Client: My target is alpha-ribazole phosphatase from Methanothrix. The site is mostly helical, with hydrophobic side chains lying among charged ones.

The target sequence is: MLKSRGITEEEIISAAMELYFPHPGVETRERAEAVFRREMNLALSDPNLALLIYAALLLEVEGERRNLPNLKPSDYENDLTCLIADEVIGLSIAKYVGGYKGLFDYVRYDKAKPGILSRLGPFLDDALAGLIGGVSANMYTRAATNPGSGN

My starting design, an 86-residue minibinder, is: SGFLNEAAALLNFLVDQADEAIEKFNADPGHSKAGRKRMRKLVRKFRKLQKAAAEGIANAQNEEDEQFIKFLLDMMAITLLKMQKQ

Co-folded model of the target and the binder:
């Protein structure tokens, strides 16, 4: 699905690590990458999340074709101020994956657009920021409850 | 309540991010007259939502009130993201 757009698991992880902060259980980048990958794969095994991301992908493709209903091609190109569907999708993904704590990271990643996020259109940008935000929240929560040094 | 503490934290974070977005926008002399008008409308909407969310948090008594606060915070986040893209 994402591979057809040139988006790899490693690019998503790389973007996530640009804004990660050391935290109990993920105190090194190497450990954070491992925990994030595990949490991301767990989240992506849920068909509901996969379908939400797929919906964003389809909307991105149709937007590139200037084929979005009720949105003029000129507005798509020059002024998306009234379009909020992308943010609703990204916010929903973040909350679905990581709960309300996911929104903090969603906003951080969507603002900074590290790595691959800066090269995506409006729908995939928000969807992947939402995914990264939700998974990051789960990474911090689960790392804190299962620290390698807690024994 | 754990939800209300989380809601207040998220509210404060969103407000801080909005203030930063406004400052960044105002520091850029390249914005058009139309762009400044759009930003003013977004800021006005954000501030109305902020006031409503703060009042909701202060007065929440039940799960219905908490659901309304969640809606307001969602709308604040969406508005903020639009402000950041101006």
């Amino acid at each position: 699905m994402l591979k057809s757009r040139g988006i790899t698991e490693e690019e998503i992880i790389s973007a996530a690590m640009e804004l990660y902060f050391p935290h109990p259980g993920v105190e090194t980048r190497e450990r954070a990458e491992a925990v994030f990958r595990r949490e991301m794969n767990l989240a992506l095994s849920d068909p509901n999340l996969a379908l939400l991301i797929y919906a964003a992908l389809l909307l991105e493709v149709e937007g590139e074709r200037r084929n979005l209903p009720n949105l003029k091609p000129s507005d798509y190109e020059n002024d998306l101020t009234c379009l909020i569907a992308d943010e609703v999708i990204g916010l929903s993904i973040a909350k679905y994956v990581g709960g309300y704590k996911g929104l903090f990271d969603y906003v951080r990643y969507d603002k900074a657009k590290p790595g691959i996020l800066s090269r995506l259109g409006p729908f995939l940008d928000d969807a992947l920021a939402g995914l990264i935000g939700g998974v990051s929240a789960n990474m911090y929560t689960r790392a804190a409850t299962n620290p390698g040094s807690g024994n | 309540s754990g939800f209300l503490n989380e809601a207040a934290a998220l509210l404060n974070f969103l407000v801080d991010q909005a203030d930063e977005a406004i400052e960044k926008f105002n520091a850029d002399p390249g914005h058009s007259k139309a762009g400044r008008k759009r930003m003013r409308k977004l800021v006005r909407k954000f501030r109305k939502l902020q006031k409503a969310a703060a009042e909701g948090i202060a007065n929440a008594q039940n799960e219905e009130d908490e659901q309304f606060i969640k809606f307001l915070l969602d709308m604040m986040a969406i508005t903020l993201l639009k402000m950041q893209k101006q």

Consultant: It meets the site mainly through helices 1 and 3. Every structure and binding verdict here is computed, not measured. Each mutant is compared with the baseline, the best design so far.

Client: If E6D in helix 1 and K85L in helix 3 were adopted, would they be worth keeping?

Consultant: No, predicted binding declines. In the baseline, binder E6 rests against target K101, and binder K85 forms salt bridges with target D86, E87 and D126. The mutant cannot be placed reliably. Removing a positive charge from that acidic cluster is a plausible cause, but the pair doesn't isolate it.

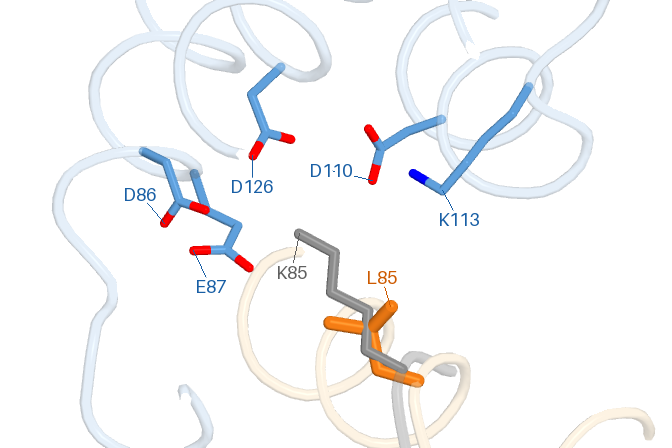
K85L near target D86, E87 and D126, with the old side chain gray, the new one orange and target residues blue. Each close-up shows one of several predicted models, with close polar atoms joined by dashes; a bond that most other predictions lack is treated as absent in the text.

Client: True or false: Q17E in helix 1, with P29G in a loop, would cost some binding.

Consultant: True, the predicted loss is large. Binder Q17 hydrogen-bonds to target K111, while binder P29 has no lasting contact. Glutamate might seem to suit a lysine, but the mutant has no dependable bound structure, so contacts cannot explain the loss.

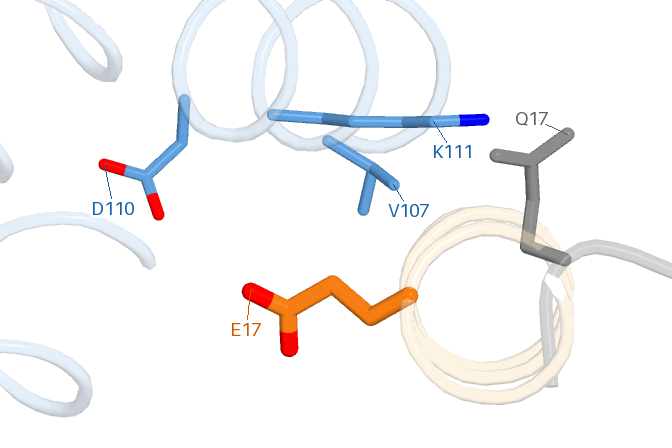
Q17E, laid onto the baseline's pose, near target V107, D110 and K111.

Client: Is the A77V mutant, in helix 3, predicted to be the better binder?

Consultant: Yes, predicted better, and it becomes the baseline. Alanine only grazes target L91, whereas valine sits against both L91 and Y106. Its extra methyl groups probably fill hydrophobic space that alanine leaves open.

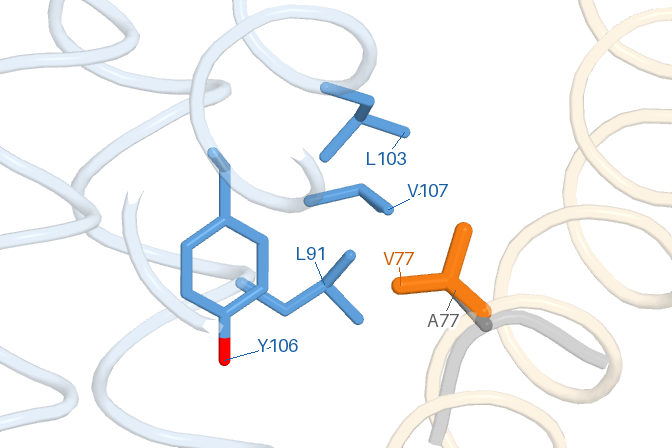
A77V among target L91, L103, Y106 and V107.

Client: Would G35A, in helix 2, be worth keeping?

Consultant: Not especially; predicted binding barely changes. Alanine generally suits a helix better than glycine, but neither engages the target steadily here. The baseline stays.

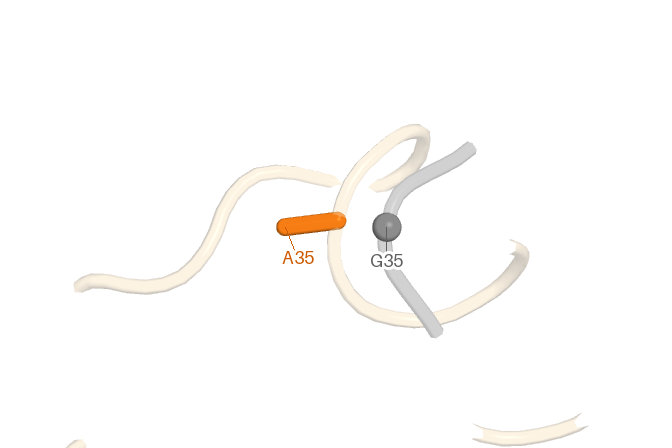
G35A, with no target residue close enough to draw.

Client: True or false: E6D alone would cost some binding.

Consultant: False; predicted binding is retained, though the baseline stays. Glutamate here brushes target K101 and F104, and the shorter aspartate only K101, so little is at stake. That makes K85L the likelier cause of the earlier pair's loss.

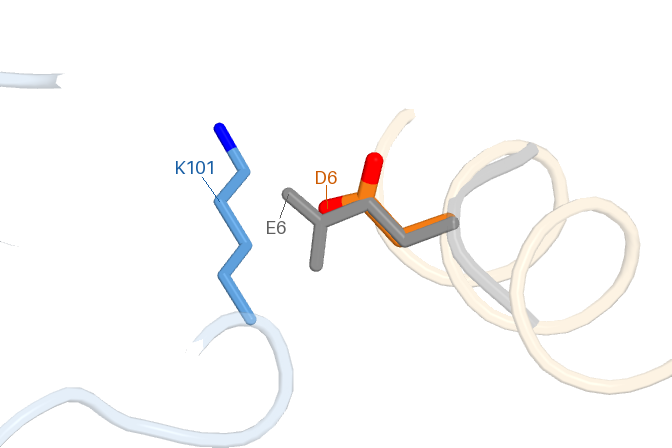
E6D beside target K101.

Client: Is the mutant with Q17L and, in helix 3, L73Y predicted to bind better?

Consultant: No, predicted far worse. Leucine cannot keep the hydrogen bond to target K111, and tyrosine merely skims target Y100, as its predecessor does. Binder V77 also loses its packing with target L91, and binder K82 with target E87. The missing bond may matter, but either replacement could contribute.

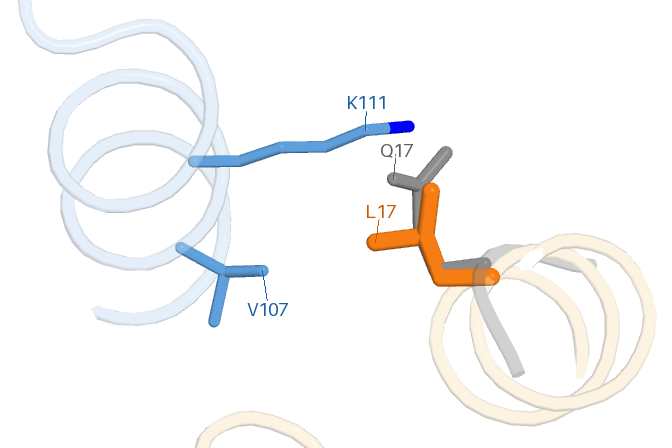
Q17L near target V107 and K111.

Client: If L80Y and L81Y were adopted in helix 3, would they be worth keeping?

Consultant: No, predicted binding declines sharply. Binder position 80 stays marginal, near target V107. Binder L81 nestles against target E87, Y106 and D110, and tyrosine there gains a hydrogen bond to D110. However, binder D74, V77 and I78 each lose some packing, suggesting that the added bulk unseats the helix.

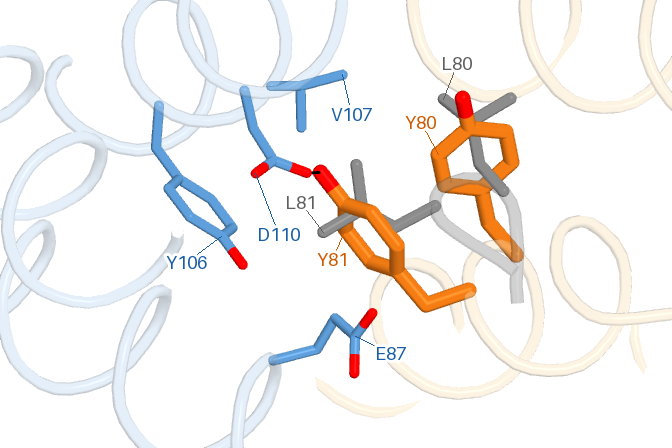
L81Y and L80Y with target E87, Y106, V107 and D110.

Client: True or false: I78E, in helix 3, would cost some binding.

Consultant: True, much of the predicted binding is lost. Isoleucine lies snugly against target I84 and E87, while glutamate makes only glancing contacts there. Binder K82 also slips off target T81. A negative charge probably fits poorly among hydrophobic side chains and beside another acid.

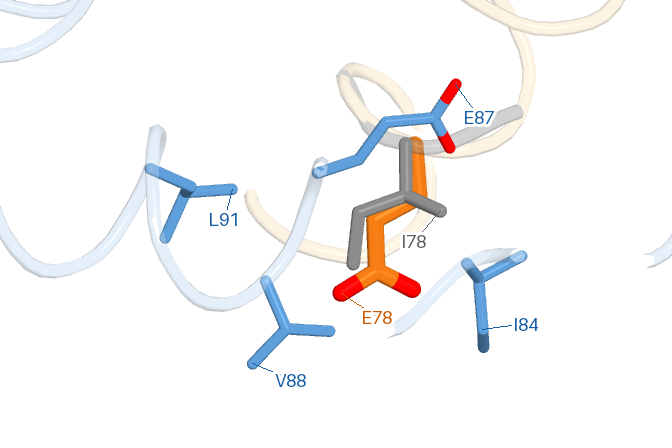
I78E among target I84, E87, V88 and L91.

Client: Is the E6Q mutant predicted to be the better binder?

Consultant: No, predicted comparable, so it isn't kept. Glutamine stays loosely near target K101 and F104 and just reaches Y100, while binder K82 loses its packing with target T81. Removing the charge alone seems to achieve little.

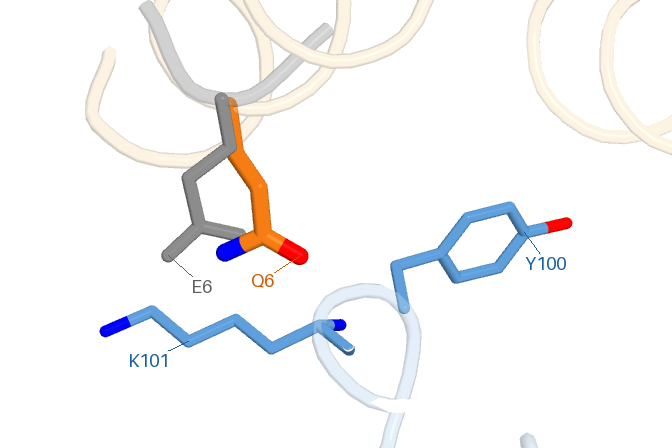
E6Q near target Y100 and K101.

Client: Would E6M together with G35A be worth keeping?

Consultant: Yes, predicted binding improves, and both enter the baseline. Methionine settles against target Y100 and F104, where glutamate has little hold, and binder R38 gains a hydrogen bond to target T81. Binder A35 still makes no lasting contact and changes little alone, so the gain likely comes from a flexible hydrophobic chain meeting aromatic rings.

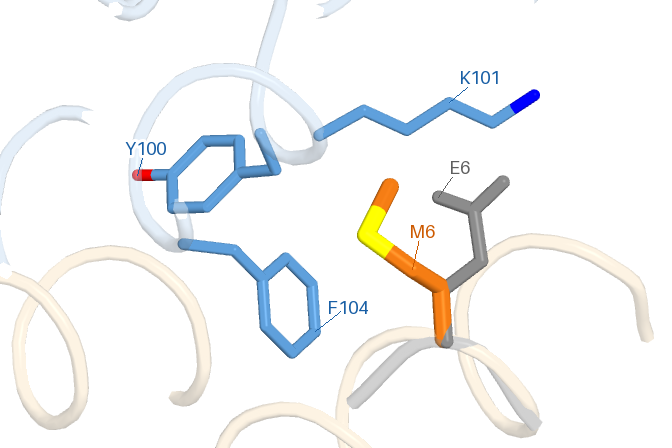
E6M with target Y100, K101 and F104.

Client: True or false: A9P, in helix 1, would cost some binding.

Consultant: False; binding is expected to hold, although proline often disrupts helices. Either residue only grazes target F104. Binder F3 gains packing with target Y100 as binder K70 loses its backbone hydrogen bond there, perhaps an even trade. The baseline keeps alanine.

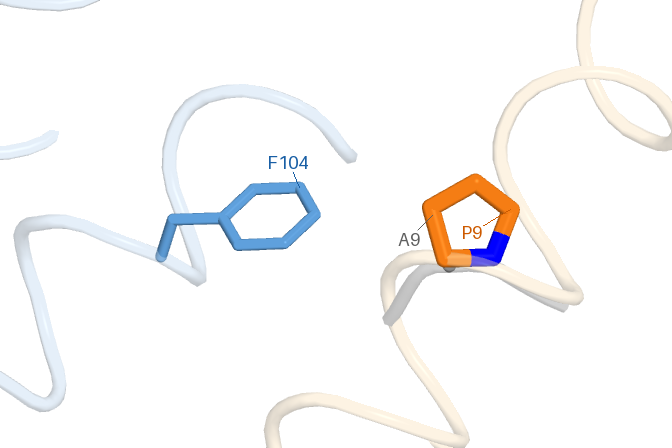
A9P beside target F104.

Client: Is M6E, with Q84N in helix 3, predicted to give a better binder?

Consultant: No, predicted worse. Glutamate gives up methionine's close fit with target Y100 and F104, and binder R38 loses its hydrogen bond to target T81. Asparagine still lies against target K111, as glutamine does. This points to position 6, without clearing Q84N.

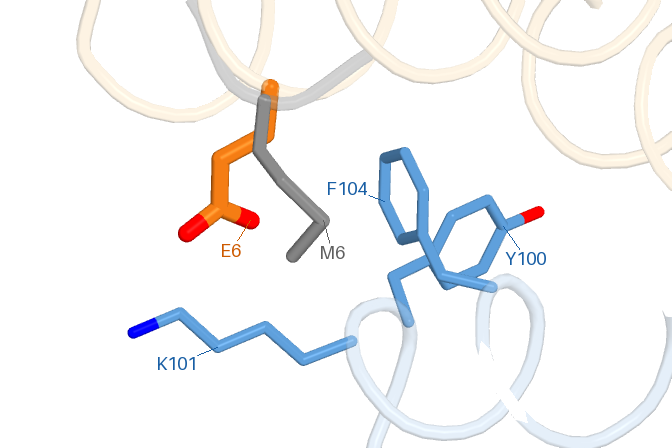
M6E with target Y100, K101 and F104.

Client: If L14Q in helix 1 and K70Q in helix 3 were adopted, would they be worth keeping?

Consultant: No, modelled binding declines. Binder position 14 loses its light touch on target V107. Binder Q70 still leans on target Y100, but without the backbone hydrogen bond. A9P loses that bond harmlessly, so L14Q may contribute, perhaps by loosening the binder's own fold.

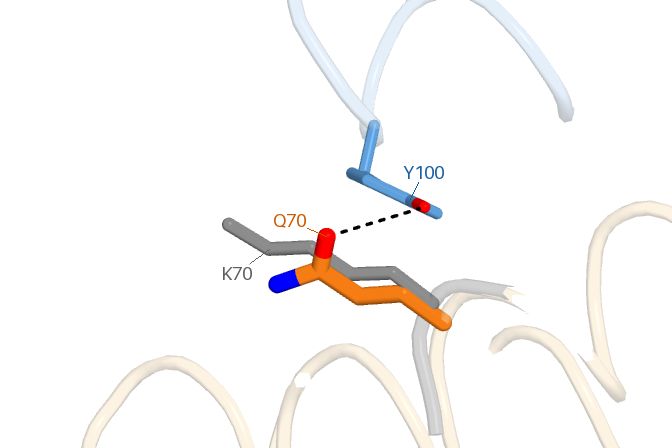
K70Q beside target Y100.

Client: True or false: R38Y in helix 2, with L72N in helix 3, would cost some binding.

Consultant: False; it gains predicted binding, and both join the baseline. Tyrosine keeps arginine's packing against target T81 without the hydrogen bond, and binder position 72 has no steady contact either way. Binder K82 loses packing with target E87, and binder K85 its salt bridge to target D126. These contacts don't explain the gain, and neither replacement can be credited alone.

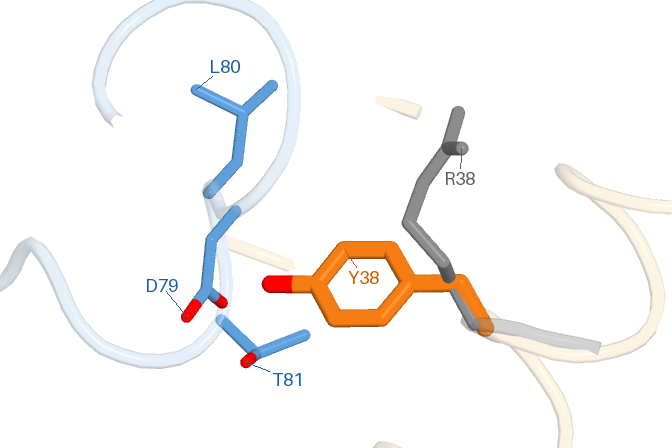
R38Y near target D79, L80 and T81.

Client: Is the mutant with D74N and K82L, both in helix 3, predicted to bind better?

Consultant: No, predicted far worse. Binder D74's salt bridge with target K95 becomes a hydrogen bond. Binder K82 pairs with target E87 and hydrogen-bonds to the backbone of target L83; leucine does neither, resting on target I84 instead. The lost charge pairs probably matter, though their shares are unknown.

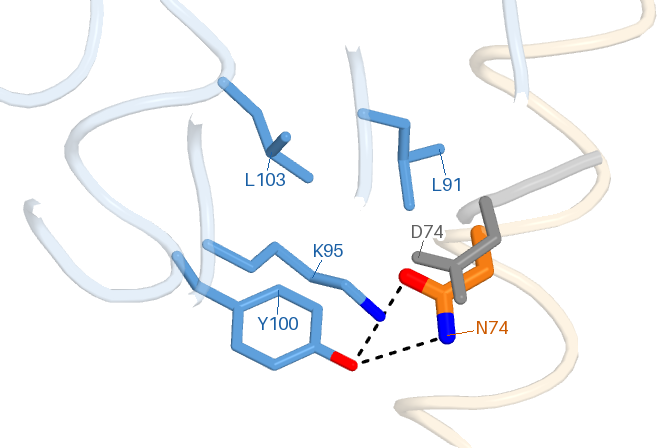
D74N among target L91, K95, Y100 and L103.

Client: Would I78H be worth keeping?

Consultant: No, predicted binding falls. Isoleucine fits against target I84, E87 and L91, whereas histidine trades I84 for V88. Binder Y38, K70 and D74 also lose contacts. As with glutamate, a more polar side chain seems a poorer match for this largely hydrophobic patch.

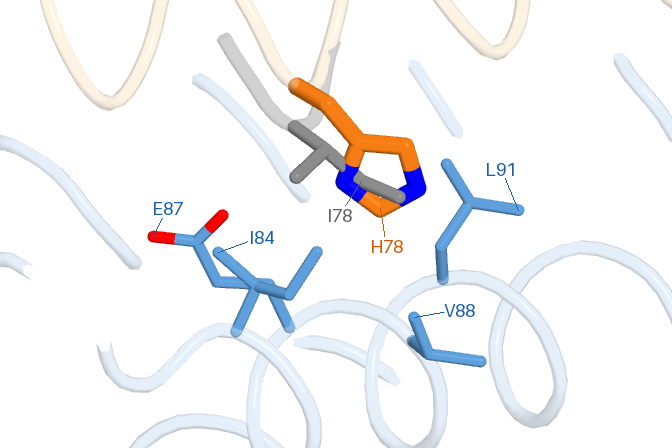
I78H among target I84, E87, V88 and L91.

Client: True or false: A9W would cost some binding.

Consultant: True, a loss is predicted. Tryptophan presses against target F104, which alanine hardly reaches, but binder L10 loses its hold on that ring. The large side chain may displace a useful neighbor, outweighing new contacts from binder L73 and V77.

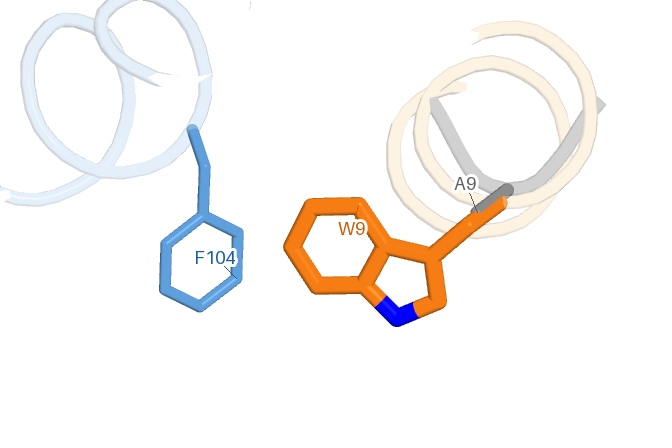
A9W beside target F104.

Client: Is D74N paired with K82A predicted to give a better binder?

Consultant: No, predicted far worse. The salt bridges to target K95 and E87 disappear again, as does the bond to the target's L83 backbone, and alanine offers no steady contact in return. Leucine's bulk is therefore unlikely to explain the earlier loss, but D74N is in both mutants, so the positions remain entangled.

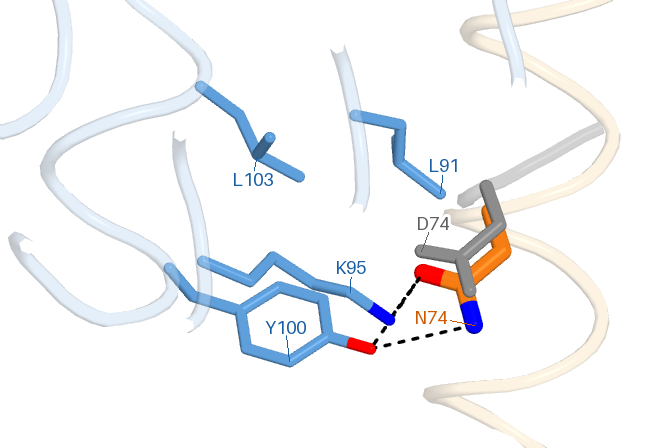
D74N with target L91, K95, Y100 and L103.

Client: If L81N and K82E were adopted, would they be worth keeping?

Consultant: No, predicted binding drops steeply. Asparagine hydrogen-bonds to target Y106 but gives up leucine's packing with Y106, V107 and D110. Glutamate loses lysine's polar bonds and puts a negative charge beside target E87. Poorer packing and repulsion could both contribute.

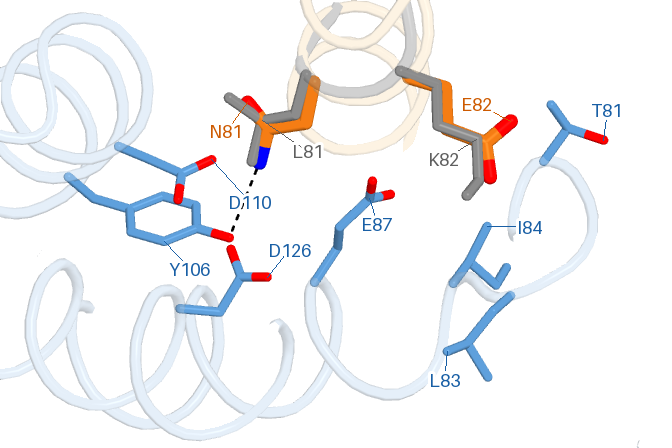
K82E and L81N near target L83, I84, E87, Y106 and D110.

Client: Which design comes out best overall?

Consultant: The one carrying E6M, G35A, R38Y, L72N and A77V. It is predicted to bind far better than the start, with a confidently modelled interface.

Its sequence is: SGFLNMAAALLNFLVDQADEAIEKFNADPGHSKAARKYMRKLVRKFRKLQKAAAEGIANAQNEEDEQFIKFNLDMMVITLLKMQKQ

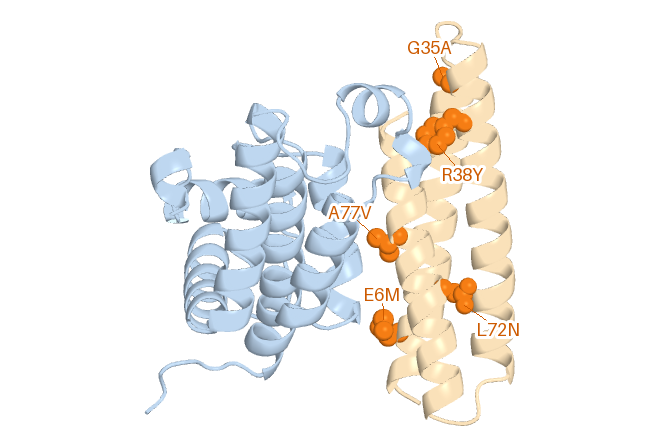
The final complex, with the target pale blue, the binder pale orange and side chains that differ from the start as orange spheres.

Client: So what does this target want from a binder?

Consultant: The predictions favor a hydrophobic center of well-fitted side chains. On binder helix 1, M6 meets target Y100 and F104, while binder L10 and F13 also cover that F104 ring. On helix 3, binder V77, I78 and L81 cover the surface around target I84, L91, Y106 and V107. The evidence is cleanest for methionine at 6, valine at 77 and isoleucine at 78.

Around that center, they favor complementary polar groups: binder D74 facing target K95, binder Q17 and E20 facing target K111, and binder K82 and K85 facing the acidic patch at target D86 and E87. That advice rests on contacts and paired replacements, as does the case for binder Y38 against target T81.

They disfavor polar side chains at binder position 78 and tryptophan at 9. They also disfavor the combinations that put tyrosines at 80 and 81, replace Q17, or remove the charges at 74, 82 and 85. A new contact seems to help little when it costs the neighbors theirs.